# Substitutions in a minibinder against a RelE family toxin

The target is a RelE family toxin from Desulfuromonadia.

Target sequence: MFELIVRPEAESELADAFDWYEDRVSGLGSDFLLNVDAAFHSILRNPRQFPVVHNNLRRTLIRRFPYQIFFLLEETRVVVLAVFHAKRNPRRWMKRGG

Starting binder sequence: MKSEKELLKEELKGLKDIIKEYKDSEEGKKLYKILEKLLKLDIDDKEEIAKAIKELYKVFKDAKDDLEDIAQIALILALVLLYKAEQ

This is the structural model for those sequences.
């Protein structure tokens, strides 16, 4: 079974997202983290199911929230490097531009 | 055979070439300069790589459209570089 490593930068991004959602609606930050946890478990069960975007770097989406997880698959470890919001500008994210 | 770190630097160089077409914008100019700096850094210079990553986060937050996507890729590659430098 793979070991899960969450890099400090990714942890910081998760904490920031939690605070942002929780400030908007009590409990929404907790819902976000539940979906993050579900995504981490999905990665650990079968990391190869998620598409490679560059060499060894893979990406998946967090359900119900506009966030992406970027990770490396190593021989014995999954290394989560980043958790990024899919849209930086509310108007831009509605356009789905590449 | 090239190492992972050398391949990462080649990818960053490729991004720099792509970003040339976006140097009209403030964010494009900043991203180009950051990529130039990363390419000159010693691959094991963790402190300078981390500083470049902080600059990349700022550009990523401000960037729009294609430039946002390019900044995201640059940021992710720099994060891989930092991780490898720490190993």
């Amino acid at each position: 079974m793979f070991e899960l490593i969450v890099r400090p930068e990714a942890e910081s991004e998760l904490a920031d997202a939690f605070d942002w959602y929780e400030d908007r609606v009590s409990g929404l930050g907790s819902d976000f983290l539940l979906n993050v946890d579900a995504a981490f478990h999905s990665i650990l069960r079968n990391p190869r199911q998620f598409p490679v975007v560059h060499n060894n770097l893979r990406r998946t989406l967090i359900r119900r929230f506009p966030y992406q997880i970027f990770f490396l698959l190593e021989e014995t470890r999954v290394v989560v490097l980043a958790v990024f919001h899919a849209k930086r500008n509310p108007r831009r994210w509605m356009k789905r531009g590449g | 055979m090239k190492s992972e770190k050398e391949l990462l630097k080649e990818e960053l160089k490729g991004l720099k070439d792509i970003i040339k077409e976006y140097k009209d914008s403030e964010e494009g100019k900043k991203l180009y300069k950051i990529l130039e700096k990363l390419l000159k850094l010693d691959i094991d210079d963790k402190e300078e790589i981390a500083k470049a990553i902080k600059e990349l986060y700022k550009v990523f937050k401000d960037a729009k459209d294609d430039l946002e996507d390019i900044a995201q890729i640059a940021l992710i590659l720099a994060l891989v570089l930092l991780y490898k430098a720490e190993q």

All structures and binding outcomes described here come from computation, and none has been measured.

## Design 1: I76V

I76V may leave the binder about as potent as the starting design, according to the prediction. Ile76, on the binder's fourth helix, rests against the target's Leu57, Phe70 and Phe84. Valine is one carbon smaller but reaches the same residues, so this hydrophobic patch appears to accept either branched side chain. The starting design remains the current lead.

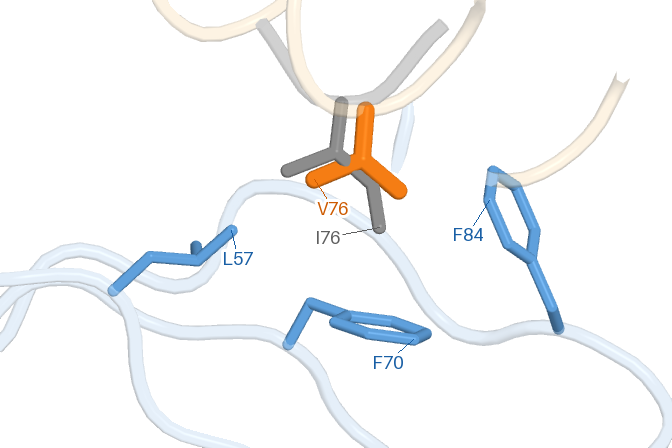
I76V beside the target's Leu57, Phe70 and Phe84, with the old side chain in gray, the new one in orange and target residues in blue. The close-ups each come from a single predicted structure, whose polar contacts are dashed; a bond that most other predictions lack is treated as absent in the text.

## Design 2: E68D and L75I

In the model, E68D with L75I is a large loss for binding. Both lie on helix 4, where Glu68 grazes the target's Lys87 and Leu75 lies against its Phe84. Neither replacement holds a steady contact. The binder shifts, and its Lys84 loses a salt bridge to the target's Glu74. Isoleucine branches closer to the backbone and may fit poorly here, but the pair does not separate the two effects. Both are discarded.

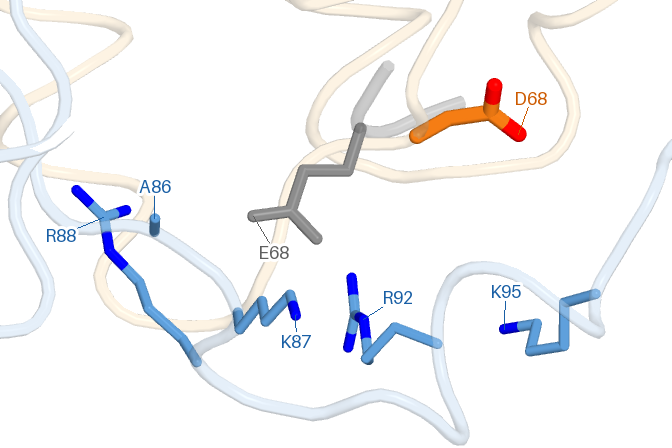
E68D, with the target's Lys87, Arg88 and Arg92 among the residues drawn.

## Design 3: E68Q

The E68Q substitution is predicted to be neutral with respect to affinity. Glutamine keeps glutamate's length without its charge, and brushes the target's Lys87 just as lightly. A negative charge here therefore seems to contribute little in this pose. The current lead stands.

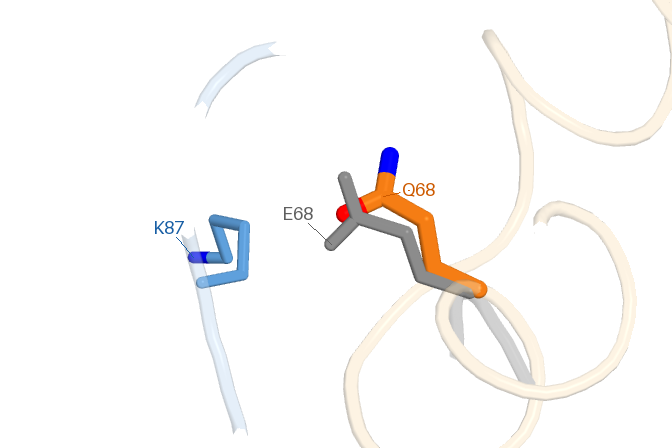
E68Q near the target's Lys87, with the old binder laid onto the new pose.

## Design 4: Y83G

The modelled interaction of the Y83G variant loses a great deal of strength against the current lead. Tyr83, near the end of helix 4, nestles among the target's Arg7, Leu72, Glu74, Val79 and Leu81 and forms hydrogen bonds with Glu74 and Arg77. Glycine removes both ring and hydroxyl, and may also loosen the helix. No reliable bound arrangement emerges, which suggests that the tyrosine is an anchor. It stays.

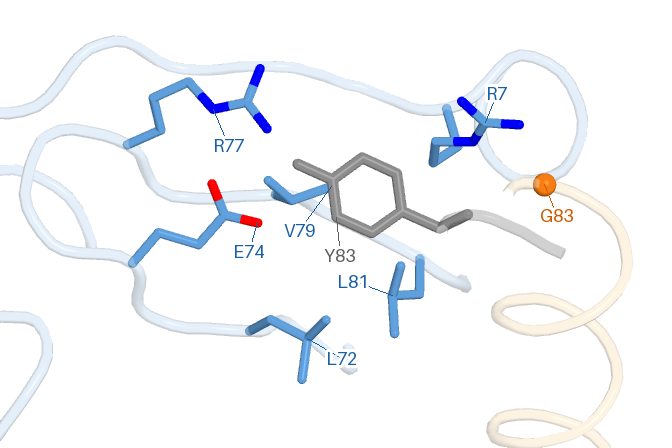
Y83G amid the target's Arg7, Leu72, Glu74, Arg77, Val79 and Leu81.

## Design 5: Y57K and Y83H

If Y57K and Y83H are introduced, the predicted verdict for binding is impairment. Tyr57, on the binder's helix 3, hydrogen-bonds to the target's Glu13 and leans on Glu13 and Phe84. Lysine only skims Glu9 and Glu13, despite its complementary charge. His83 keeps the target's Leu72 and Val79 and the hydrogen bond to Glu74, but gives up Arg7, Arg77 and Leu81. The smaller ring seems a partial stand-in for tyrosine, although either change could contribute to the loss. Neither is kept.

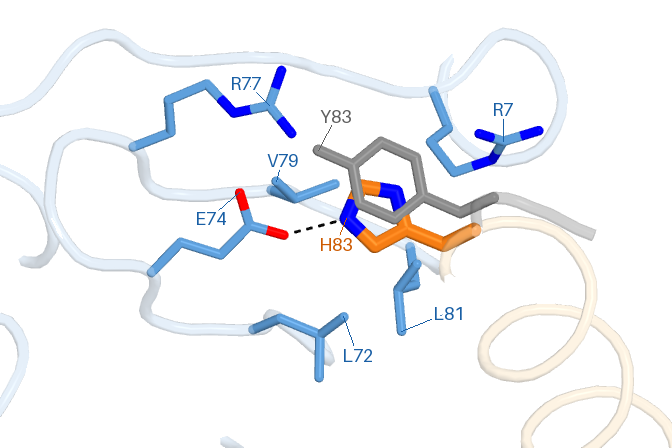
Y83H with the target's Arg7, Leu72, Glu74, Arg77, Val79 and Leu81.

## Design 6: F60L and E68W

Within the binder, F60L and E68W together do not appreciably alter the computed affinity. Phe60, on helix 3, touches the target's Phe84, which leucine fails to do consistently. Meanwhile Trp68 lays its broad ring against the target's His85 and Lys87. A gain may offset a loss, or both changes may be minor. The current lead is unchanged.

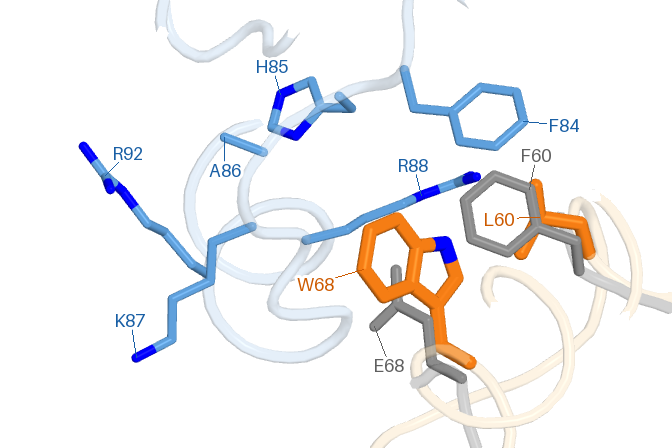
F60L and E68W, with the target's Phe84, His85 and Lys87 among the residues drawn.

## Design 7: L77Y and E86D

L77Y with E86D may render the binder about equally potent, the model indicates. On helix 4, Leu77 scarcely reaches the target's His54, whereas tyrosine presses against it and adds a hydrogen bond. Asp86, though shorter than glutamate, preserves the salt bridge to the target's Arg7. The added contacts bring no evident benefit, and the pair is set aside.

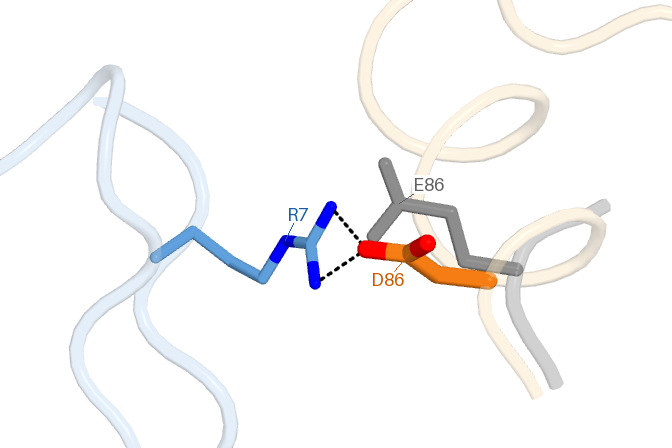
E86D next to the target's Arg7.

## Design 8: E68D and Q72M

As computed, E68D with Q72M makes little difference to binding. Asp68 now forms a salt bridge with the target's Lys87. One turn along helix 4, methionine gives up the hydrogen bond from the binder's Gln72 to the target's Gln68 but stays against Phe84. Neither change is adopted. Since aspartate is tolerated here, suspicion for the loss in design 2 falls more on L75I, without proof.

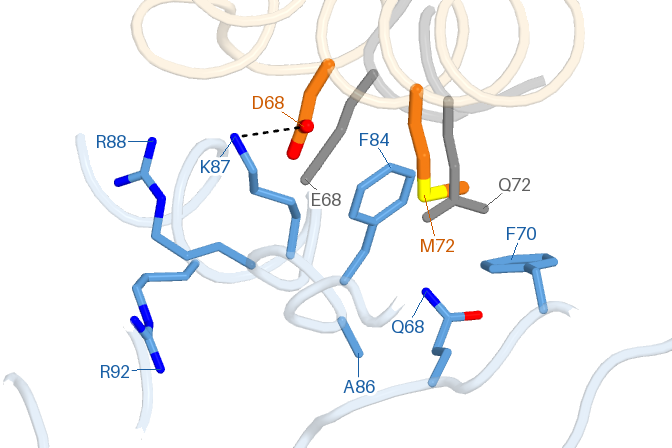
Q72M and E68D, with the target's Gln68, Phe70, Phe84 and Lys87 among the residues drawn.

## Design 9: D69S and Y83K

The D69S and Y83K substitutions sharply reduce the predicted affinity. Asp69, on helix 4, has only a glancing contact with the target's Arg92, while Tyr83 is extensively engaged. Lysine would place a flexible, positive chain near the target's Arg7 and Arg77, with no ring to cover the nonpolar surface. The model finds no dependable way to seat this variant. Losing the tyrosine is the likelier cause, given Y83G, and both changes are dropped.

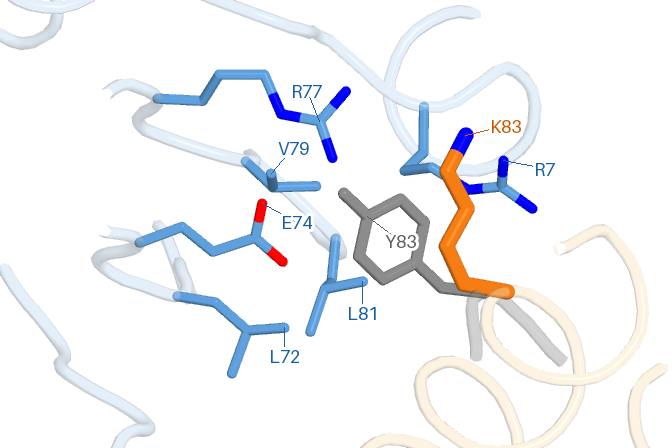
Y83K laid onto the earlier design's pose, among the target's Arg7, Leu72, Glu74, Arg77, Val79 and Leu81.

## Design 10: Y57T and L77F

The predicted interaction of the Y57T and L77F variant roughly keeps the strength of the current lead. The short Thr57 abandons tyrosine's contacts with the target's Glu13 and Phe84, while Phe77 settles against the target's His54 and Leu57. Tyr57 thus appears replaceable, at least alongside this added ring. The starting design is retained.

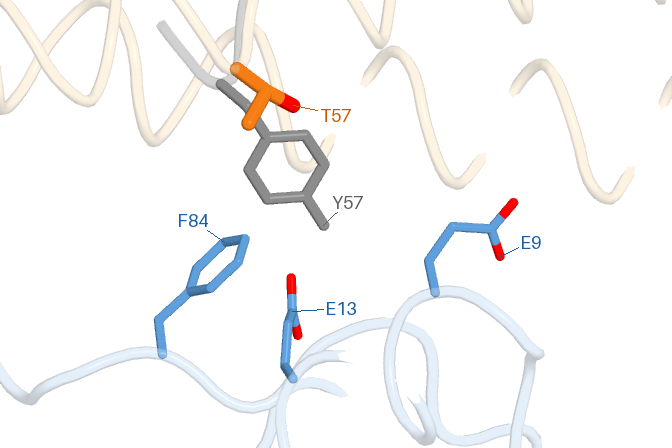
Y57T near the target's Glu9, Glu13 and Phe84.

## Design 11: Q72M and I73Q

If Q72M and I73Q are introduced, the expected verdict for binding is improvement. Met72 exchanges the hydrogen bond to the target's Gln68 for nonpolar contact with Phe70 and Pro90, while keeping Phe84. Its helix 4 neighbor Ile73 has no lasting contact, but glutamine there lies against the target's Trp93 and hydrogen-bonds to it. The binder shifts, bringing its Ile76 and Leu77 onto Trp93 as well.

Wider coverage of these aromatic residues plausibly explains the gain. Q72M gave no benefit alongside E68D, but I73Q is not tested alone, so the credit belongs to the pair. This design becomes the current lead.

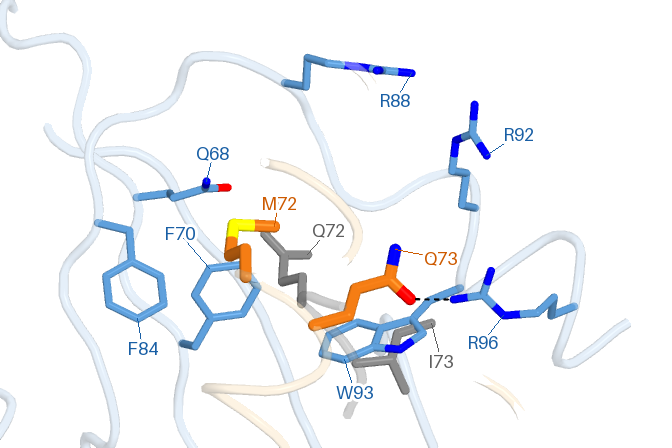
Q72M and I73Q, with the target's Gln68, Phe70, Phe84 and Trp93 among the residues drawn.

## Design 12: E11S and Q73F

Within the binder, E11S and Q73F leave the modelled affinity about where it is. On helix 1, serine preserves Glu11's hydrogen bond to the target's His54, though not its packing. Phe73 leaves the target's Trp93 for Val53 and His54, and the binder's Ile76 and Leu77 also lose Trp93, with Leu77 moving to His54. One surface seems able to compensate for the other. Glu11 and Gln73 are kept.

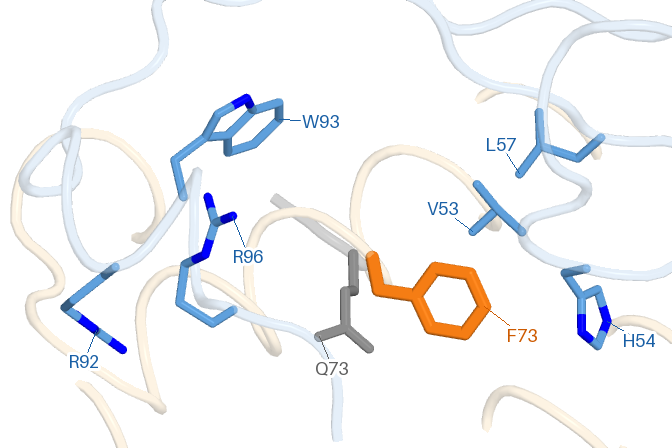
Q73F, with the target's Val53, His54 and Trp93 among the residues drawn.

## Design 13: L7Q

L7Q may leave the binder as potent as the current lead, by prediction. Leu7, on helix 1, makes no persistent contact, and glutamine only just reaches the target's Asn55. The binder's Glu11 loses its hydrogen bond to the target's His54 at no apparent cost, suggesting that this edge of the interface carries little load. The substitution is not carried forward.

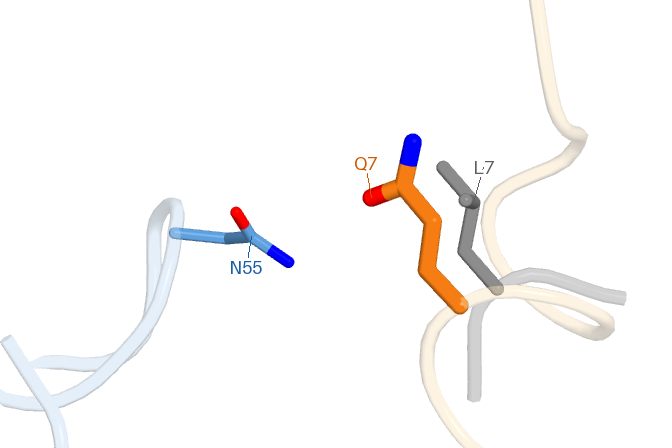
L7Q near the target's Asn55.

## Design 14: V80I

On the model's reading, V80I is a gain for binding. In the current lead, Val80 on helix 4 contacts the target's Leu81. Isoleucine keeps the same branching near the backbone and adds a carbon, reaching the target's Leu72 as well. It probably fills the hydrophobic space beside the binder's Tyr83 more completely. The gain belongs to this substitution alone, and the design becomes the current lead.

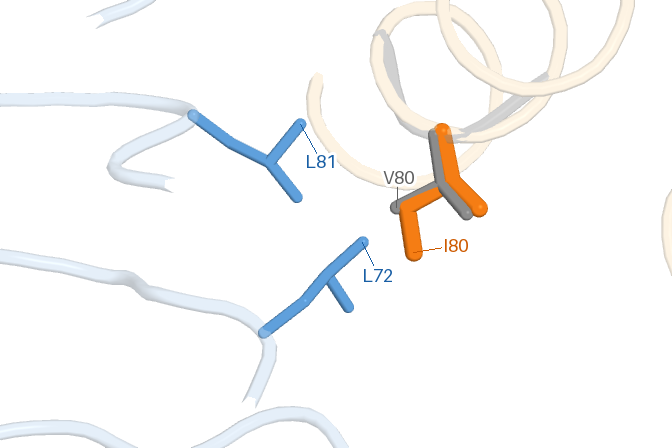
V80I with the target's Leu72 and Leu81.

## Design 15: K64E and L82F

The K64E and L82F substitutions reduce the predicted affinity. Binder position 64, in the loop before helix 4, has no stable target contact with either charge. On the helix, Leu82 lightly touches the target's Arg7 and Glu9, and phenylalanine rests more firmly on Glu9. Elsewhere, the binder's Tyr83 gains the target's Leu81, but Ile80 loses Leu72, and the salt bridges from binder Glu68 and Lys84 to target Arg88 and Glu74 disappear. The larger ring or the reversed charge may disturb the fit indirectly, though the contacts do not say which. Both are rejected.

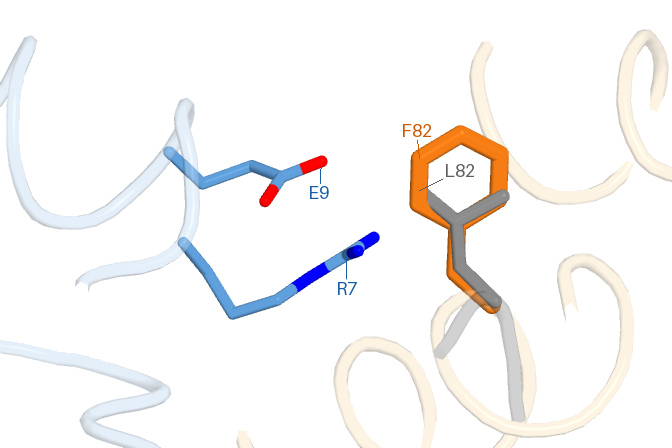
L82F beside the target's Arg7 and Glu9.

## Design 16: F60Q

The computed interaction of the F60Q variant loses much of its strength against the current lead. The binder's Phe60 lies on the target's Phe84, and its backbone hydrogen-bonds to Lys87. With glutamine, no trustworthy complex is obtained. Leucine was tolerated here in design 6, with E68W and an earlier lead, even without steady target contact. Hydrophobic character may therefore matter more than the ring itself, perhaps by supporting the binder's own helix packing. Phe60 stays.

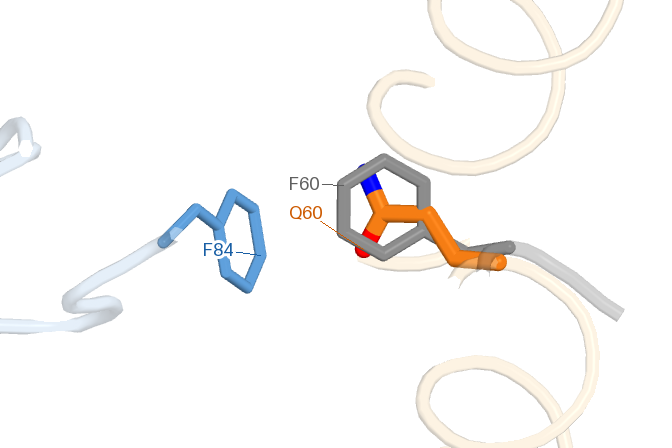
F60Q laid onto the earlier design's pose, next to the target's Phe84.

## The final design

The best design overall is design 14, which carries Q72M, I73Q and V80I. It is predicted to bind far better than the starting design, and its interface is modelled with confidence.

Final binder sequence: MKSEKELLKEELKGLKDIIKEYKDSEEGKKLYKILEKLLKLDIDDKEEIAKAIKELYKVFKDAKDDLEDIAMQALILALILLYKAEQ

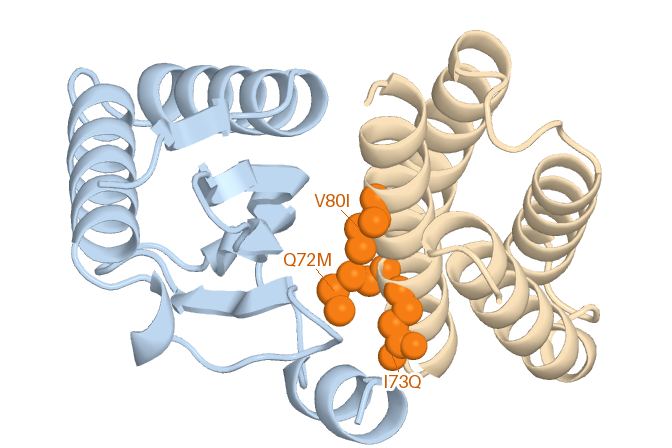
The whole final complex, with the target in pale blue, the binder in pale orange and the side chains that differ from the start as orange spheres.

## What this target wants from a binder

The predictions favor a helix that presents nonpolar side chains to the target's strands. Binder positions 72, 75 and 76, joined by Phe60 from helix 3, cover the patch around the target's Phe70 and Phe84. Methionine suits 72 when paired with glutamine at 73, which reaches the target's Trp93. Leucine is the safer choice at 75, and either isoleucine or valine serves at 76. Further along, isoleucine is preferred to valine at 80, against the target's Leu72 and Leu81, and tyrosine at 83 combines ring packing with hydrogen bonds to the target's Glu74 and Arg77.

At the margins, the favored design pairs binder Lys61, Glu68, Lys84 and Glu86 with opposite charges on the target. Binder positions 7, 11, 68, 77 and 86 appear to allow some variation, though added contacts there bring no clear predicted gain.

The predictions argue against replacing the binder's Tyr83, placing a polar side chain such as glutamine at 60, and using the pairs E68D with L75I or K64E with L82F.